Target, DUF2442 domain-containing protein (each chain here is numbered sequentially): MIPRIKSLSDRDDYKLEVLFDDGKKVLYDVMDDIKTLESFKDLVNIHGLWKQYSLDKSRTCVFWNDFIDLASDSIYEYGNPLA

Starting binder, a nanobody: EVQLQASGGGLVQAGGSLRLSCAASGRTDSIRRIAWFRQAPGKEREFVTAILWLSGRTSYTDSVKGRFTISRDNAKNTVYLEMNSLKPEDTAVYYCATNVYLYSSGVLSPESYAYWGQGTQVTVSS

Backbone model:
Amino acid sequence: MIPRIKSLSDRDDYKLEVLFDDGKKVLYDVMDDIKTLESFKDLVNIHGLWKQYSLDKSRTCVFWNDFIDLASDSIYEYGNPLA
Amino acid sequence: EVQLQASGGGLVQAGGSLRLSCAASGRTDSIRRIAWFRQAPGKEREFVTAILWLSGRTSYTDSVKGRFTISRDNAKNTVYLEMNSLKPEDTAVYYCATNVYLYSSGVLSPESYAYWGQGTQVTVSS
């Protein structure tokens, strides 16, 4: 089952704090993706883009635009647990 | 594993239309995104369009926007590419590919896709 995001918020250091429906909470570092994926470099290079994320209707994908998105299972599996 | 079968290619006159299909089988519960790439002779594979499996969000390369439409039928595990107003420049082998969960977040690069179908030839005569 693909974990569903209940809520999320950004931090200034390119981190997302994410709460899942099952109660797991993680701090996910998007900088790892920025370093490895060319399209993700726009999150740093385009002023204001980092803050303009949305959660899709299925609550399984965080997206900034058509070419920059992040799956909830990656956040769930690779995020640092907070609670 | 996911197996992909692309079909629907053919020969058409410029201005014509074609519909491609990409049928998925195997571990279809792992599918995150299905994308179409194309490869013209002597060129590298290039991104054409993609659709997120669960949400239905779509993306298109600029040269096909307004002419191509990607859609999905989750009950049949199949993605369709409706190609309208075809141009000779659209001539290529078209491939469908899938990005699966816990694999990669990339959209545009072929390296971001774990499983690939056999290509289907699209030829647009002038």

Everything that follows is computed: no binder here has been made or tested, and structures and effects on binding alike are predictions.

## Y101->R

What happens when an aromatic side chain in CDR3 becomes a long, charged one? The binder's Y101 touches I2, A71 and D73 of the target, and the change is Y101->R.

The variant ranks lower in the prediction, so the working design keeps Y101. The model finds no reliable placement for R101. D73 is acidic and might seem to invite arginine, but the binder's R32 and R33 already bring positive charge to neighboring D69, so a third may be poorly tolerated.

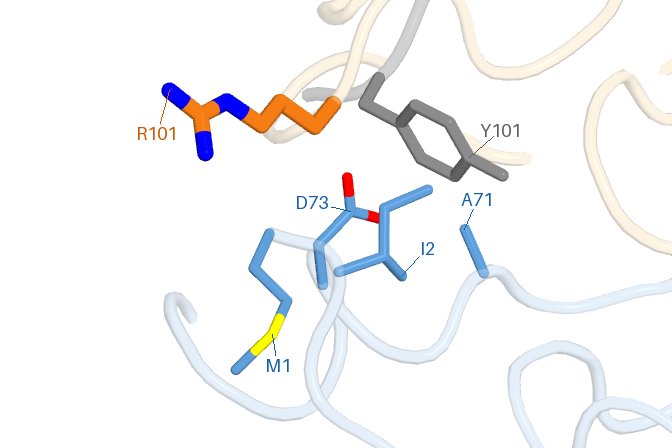
The binder's old Y101 is gray, the new R101 orange, and target residues M1, I2, A71 and D73 blue. Only one of the repeated predictions is pictured each time, with dashes for its possible hydrogen bonds; the text counts only contacts that most of the models share.

## R33->T, L52->I, Y101->S

Can three contact positions change at once? In the binder, R33 (CDR1) forms a salt bridge with target D69, L52 (CDR2) rests against C61, and Y101 (CDR3) touches I2, A71 and D73. The changes are R33->T, L52->I and Y101->S.

The modelled interface deteriorates sharply, and the working design stands. None of the three new side chains gets a dependable position. Threonine has no charge to offer D69, which probably contributes, but the changes came together and their shares can't be separated.

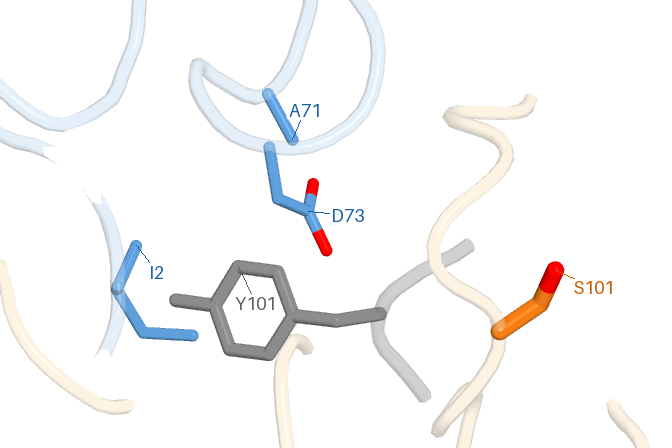
S101 is laid onto the earlier design's pose in place of the binder's Y101, with target residues I2, A71 and D73.

## S59->N, S105->I

What if one small serine gains an amide and another becomes greasy? The binder's S59, in CDR2, sits against target D66. Its S105, in CDR3, makes only marginal contact with L37, D69 and L70. The changes are S59->N and S105->I.

The pair is computed to be strongly unfavorable, and neither change is kept. Neither new side chain is placed with confidence. Both replacements are bulkier than serine, which may be harder to fit, though the pair doesn't show which one matters.

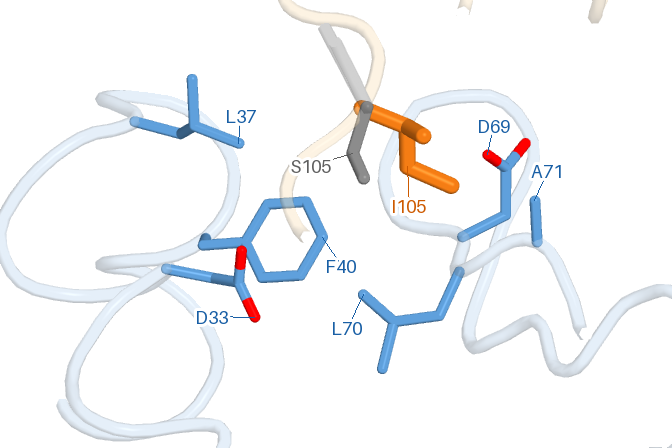
The binder's S105->I change is shown with target residues D33, L37, F40, D69, L70 and A71.

## S59->A

And if S59 simply loses its hydroxyl? In the working design this CDR2 serine rests against target D66. The single change is S59->A.

The modelled interaction gets weaker, and S59 stays. A59 has no trustworthy position in the model, so the contacts don't explain the result.

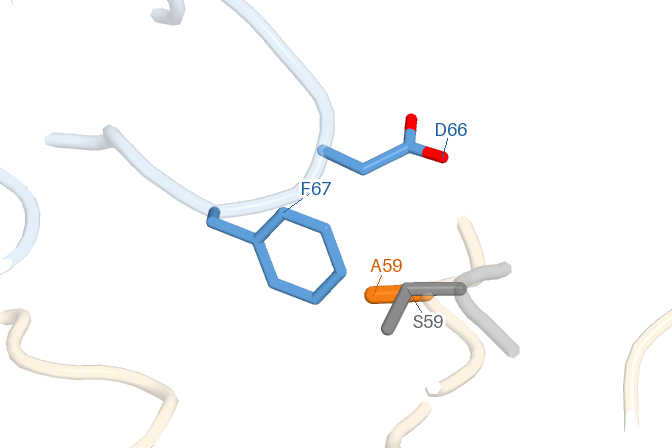
The binder's S59->A change is shown beside target residues D66 and F67.

## Y101->M, V107->I

Can CDR3 take two different hydrophobic side chains? The binder's Y101 touches target I2, A71 and D73, while V107 sits against F67. The changes are Y101->M and V107->I.

The modelled interface improves greatly, and the working design now carries M101 and I107. M101 keeps I2 and D73 but gives up A71; I107 keeps F67 and adds D69. Elsewhere, the binder's R32 moves its salt bridge from D69 to D73 and gains a hydrogen bond to S74. Isoleucine's slightly larger hydrophobic surface may help beside F67, but the gain belongs to the pair.

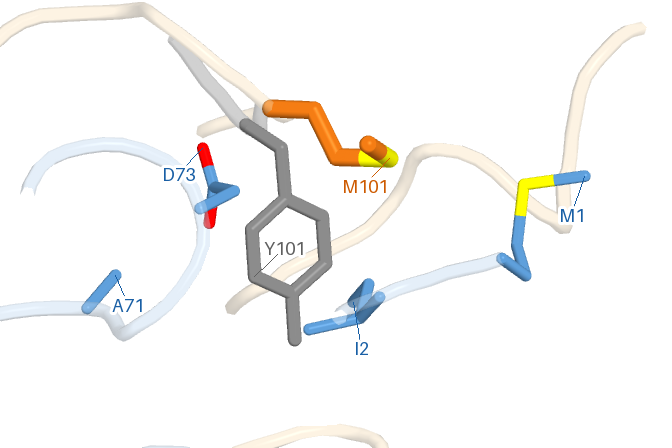
The binder's Y101->M change is shown with target residues M1, I2, A71 and D73.

## I107->Y

Would an aromatic ring do better opposite the target's F67? The binder's I107, in CDR3, touches F67 and D69. The change is I107->Y.

This variant ranks far lower by computation, and I107 remains. The model can't settle Y107 into a convincing position. Tyrosine is larger and more polar than isoleucine, so size or polarity may be the problem.

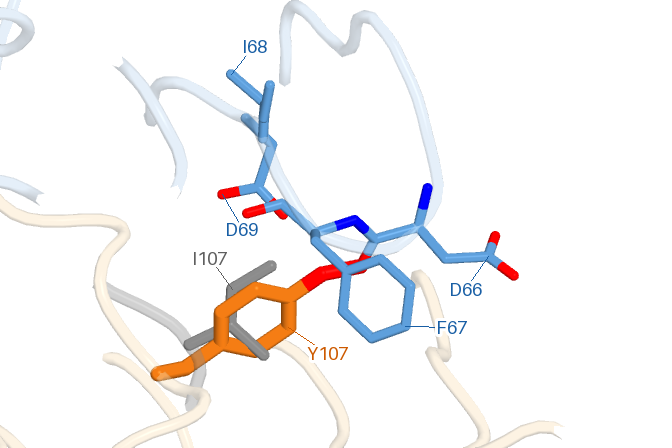
The binder's I107->Y change is shown with target residues D66, F67, I68 and D69.

## L52->F, L54->F, S55->N

How much extra bulk can CDR2 carry? In the binder, L52 touches target C61, L54 touches I2 and T60, and S55 both touches and hydrogen-bonds to D56. The changes are L52->F, L54->F and S55->N.

The set is computed to be very unfavorable, and the working design is unchanged. No replacement has a dependable pose. Two phenylalanines add considerable bulk, a possible cause, but the three changes can't be judged separately.

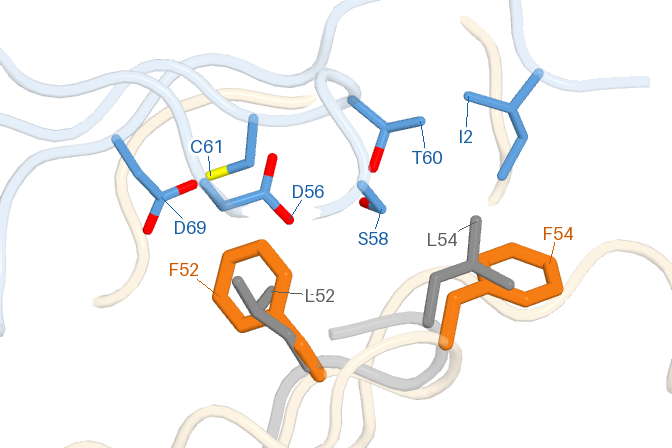
The binder's L52->F and L54->F changes are shown with target residues I2, D56, S58, T60, C61 and D69.

## M101->R

Does arginine fare differently at 101 now that its surroundings have shifted? The binder's M101 touches target I2 and D73. The change is M101->R.

The modelled interaction gets much weaker, and M101 stays. R101 isn't placed reliably. Since the binder's R32 already pairs with D73, a second positive charge may bring more repulsion than attraction.

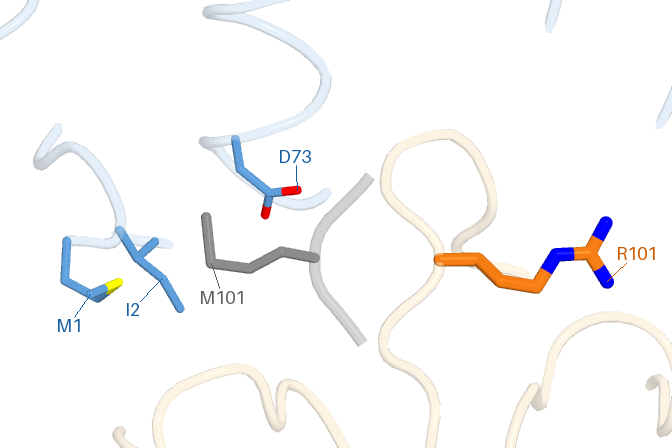
R101 is laid onto the earlier design's pose in place of the binder's M101, with target residues M1, I2 and D73.

## R32->K

Is positive charge all that matters at position 32? The binder's R32, in CDR1, touches target A71, forms a salt bridge with D73 and hydrogen-bonds to S74. The change R32->K preserves the charge.

The modelled interface deteriorates heavily, and R32 is retained. K32 has no confident placement. Lysine has fewer hydrogen-bonding groups than arginine, so it may be unable to serve D73 and S74 together.

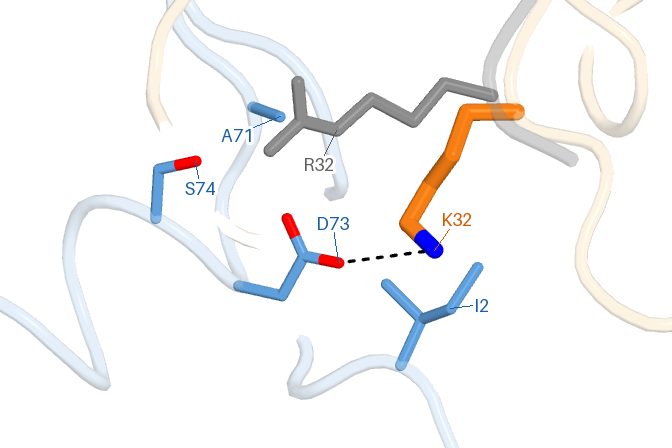
The binder's R32->K change is shown with target residues I2, A71, D73 and S74.

## R32->Y

What if the charge at 32 gives way to an aromatic ring? The same three contacts of the binder's R32 are at stake: A71, D73 and S74 of the target. The change is R32->Y.

The variant ranks far lower in the prediction, so R32 stays. Y32 keeps only A71. Elsewhere the binder's S59 hydrogen-bonds to the backbone of target D66 and K65 forms a salt bridge with D66, while S105 loses F40. The likely cost is the charge opposite D73, which tyrosine can't replace.

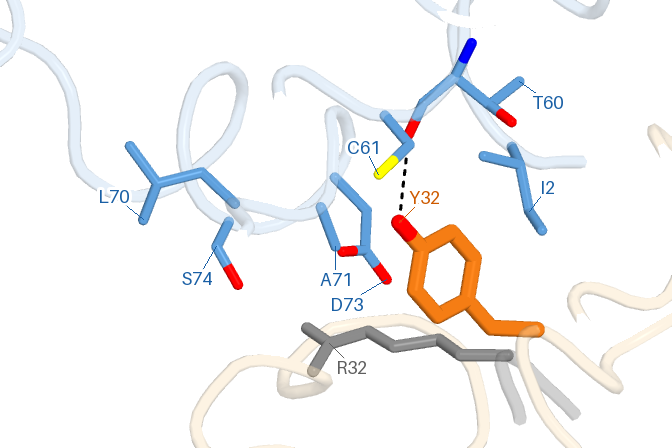
The binder's R32->Y change is shown with target residues I2, T60, C61, L70, A71, D73 and S74.

## R32->Y, S55->N, M101->R

Could the charge come from another loop? The binder's R32 still holds target A71, D73 and S74; S55 touches and hydrogen-bonds to D56; M101 touches I2 and D73. The changes are R32->Y, S55->N and M101->R.

The modelled interface improves greatly, and all three changes join the working design. Y32 touches D69 and A71 and hydrogen-bonds to D69. N55 keeps both of the serine's interactions with D56. R101 keeps I2, forms a salt bridge with D73, hydrogen-bonds to the backbone of T60, and uses its own backbone to bond S74. The binder's L52 loses C61, yet S59 and F47 gain contact with F67. With R32 gone, R101 may supply the charge for D73 without a rival, though N55's share is unknown.

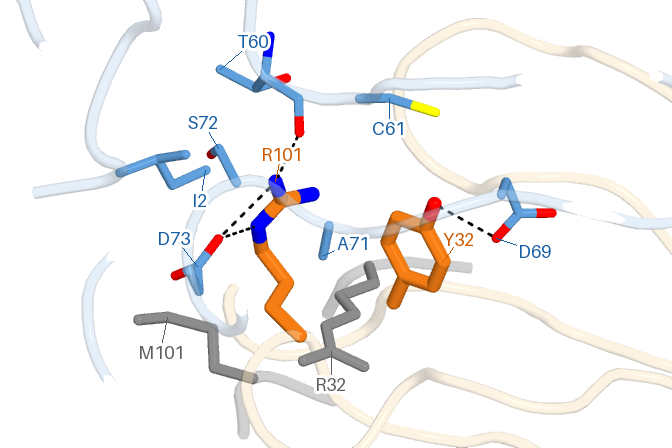
The binder's R32->Y and M101->R changes are shown with target residues I2, T60, C61, D69, A71, S72 and D73.

## L102->V

Does trimming a hydrophobic side chain matter in CDR3? The binder's L102 touches target D73 and E77, and its backbone hydrogen-bonds to S74. The change is L102->V.

The modelled interaction is essentially unchanged, and L102 is kept. V102 retains the backbone bond and E77, exchanging D73 for Y78, while the binder's S104 gains a hydrogen bond to S74. Both side chains are hydrophobic and similar in size, which may be why little shifts.

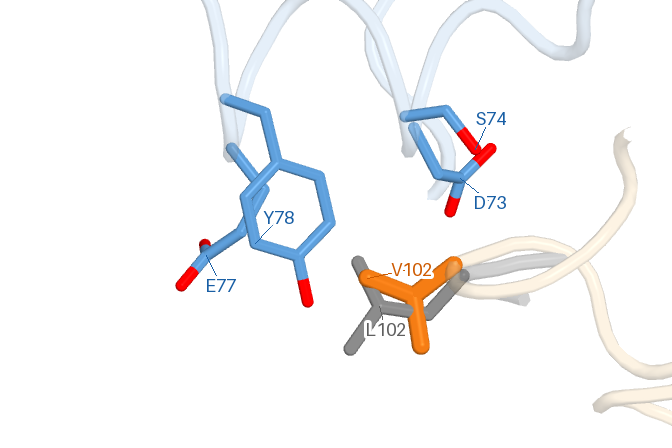
The binder's L102->V change is shown with target residues D73, S74, E77 and Y78.

## Y32->K, L108->T

What if position 32 regains a positive charge while CDR3 loses a leucine? The binder's Y32 touches target D69 and A71 and hydrogen-bonds to D69; L108 touches S39 and F67. The changes are Y32->K and L108->T.

The pair is computed to be strongly unfavorable, and the working design holds. Neither newcomer is placed with confidence. K32 may compete with R101 for the same acidic patch, but T108's less greasy side chain could also be responsible.

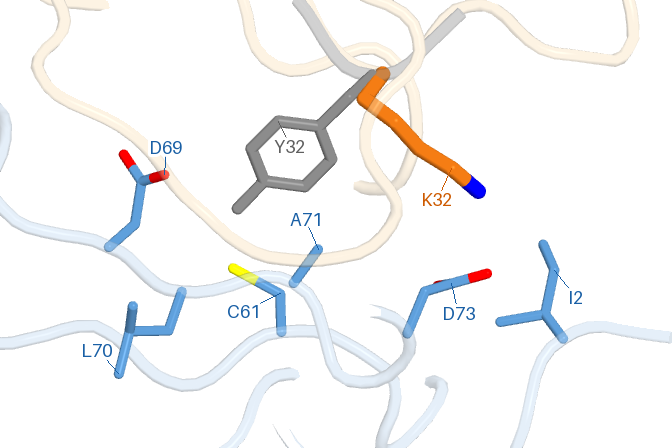
K32 is laid onto the earlier design's pose in place of the binder's Y32, with target residues I2, C61, D69, L70, A71 and D73.

## S59->A

What does removing the hydroxyl do in these new surroundings? The binder's S59 now touches target D66 and F67 and hydrogen-bonds to the backbone of D66. The change is again S59->A.

This time the variant ranks higher in the prediction, and A59 enters the working design. It keeps D66 and F67 but loses the hydrogen bond, while the binder's S105 regains F40. Alanine is less polar, which may suit F67, but the contacts don't fully explain the gain.

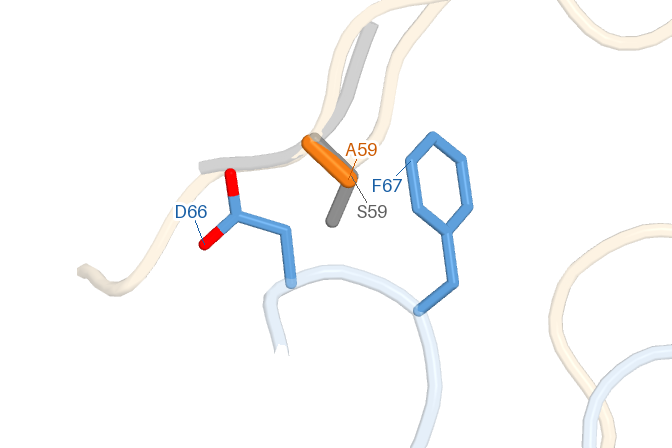
The binder's S59->A change is shown beside target residues D66 and F67.

## Y32->R, L52->G, T58->I

Can arginine return to position 32 while CDR2 changes too? The binder's Y32 touches and hydrogen-bonds to target D69 and also touches A71; L52 touches D69; T58 is only marginally near D66. The changes are Y32->R, L52->G and T58->I.

The modelled interface deteriorates severely, and none is kept. R32 recovers A71, D73 and S74, but G52 has no lasting contact and I58 remains marginal. The binder's R57 switches its salt bridge from D66 to D69, N55 loses its hydrogen bond to D56, and L108 loses S39. Two arginines near D73 may again conflict, though the missing leucine side chain could matter as much.

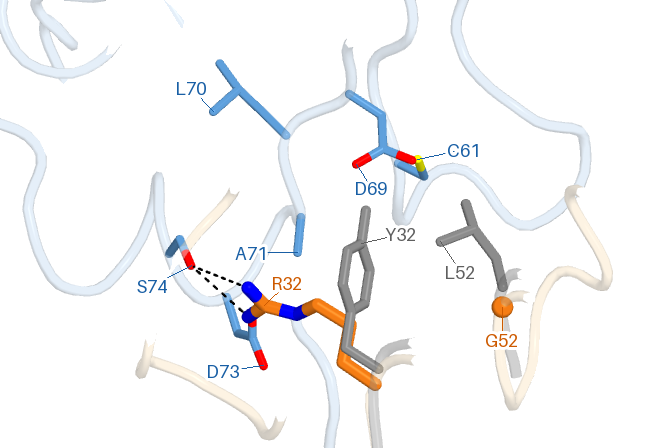
The binder's Y32->R and L52->G changes are shown with target residues C61, D69, L70, A71, D73 and S74.

## S105->Y, I107->G

Can a large side chain at 105 make up for none at 107? In the binder's CDR3, S105 touches target F40 and I107 touches F67. The changes are S105->Y and I107->G.

The variant ranks far lower by computation, and the working design stays put. Y105 reaches L37 and S74, with a hydrogen bond to S74, and the binder's L54 gains I2. G107, however, grazes only S39. Losing the hydrophobic side chain beside F67 probably hurts, though Y105 may share the blame.

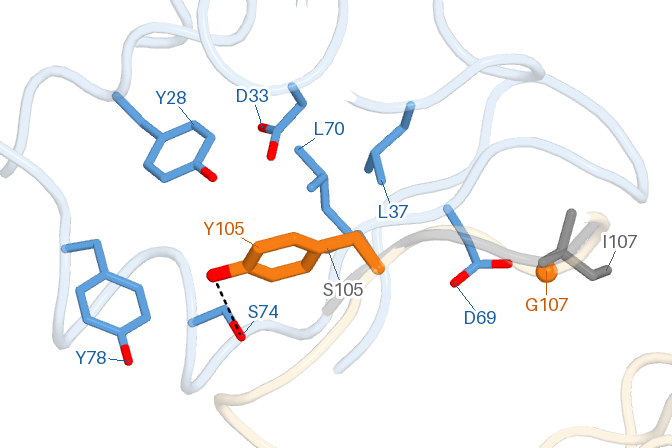
The binder's S105->Y and I107->G changes are shown with target residues Y28, D33, L37, D69, L70, S74 and Y78.

## The overall best

The best-ranked design is the working design with A59. It differs from the start by R32->Y, S55->N, S59->A, Y101->R and V107->I, and is predicted to be far better than it.

Final binder: EVQLQASGGGLVQAGGSLRLSCAASGRTDSIYRIAWFRQAPGKEREFVTAILWLNGRTAYTDSVKGRFTISRDNAKNTVYLEMNSLKPEDTAVYYCATNVRLYSSGILSPESYAYWGQGTQVTVSS

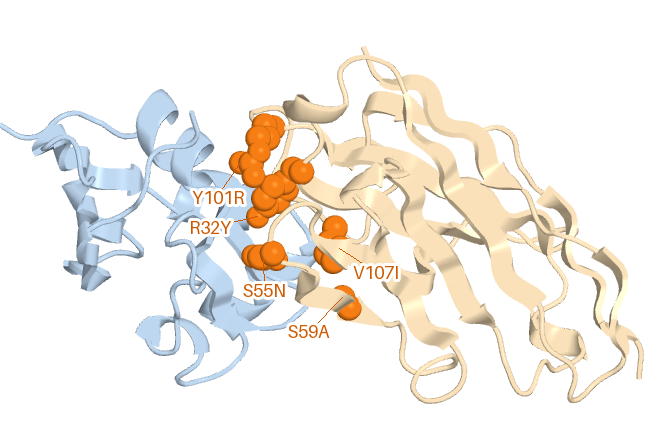
The whole final complex shows the target in pale blue and the binder in pale orange, with side chains that differ from the start as orange spheres.

## What this target wants from a binder

The predictions favor positive charge for the target's acidic patch, but carefully distributed. In the best design, the binder's R33 pairs with D69, R101 with D73 and R57 with D66. Positions 32 and 101 need to be chosen together: Y32 with R101 ranks best, R32 with M101 is workable, and Y32 with M101 does poorly. Every variant with a basic residue at both positions ranks lower, although some carry other changes.

Around the target's F67, they favor hydrophobic side chains: F47, I107 and L108 in the binder. At 107, tyrosine alone is unfavorable, and glycine fails in a pair. At 102, leucine and valine are nearly interchangeable.

In CDR2, keeping L52 looks prudent, since every set that replaces it falls far behind, but it is never tested alone. N55 appears in both a losing and a winning set, so its own effect is open. Position 59 depends on context: alanine hurts early and helps later. At 105, serine is the safer choice, as isoleucine and tyrosine both appear in losing pairs.

What to avoid, then, is crowding arginine or lysine around D73, removing that charge without replacing it, and putting bulk or emptiness where I107 meets F67.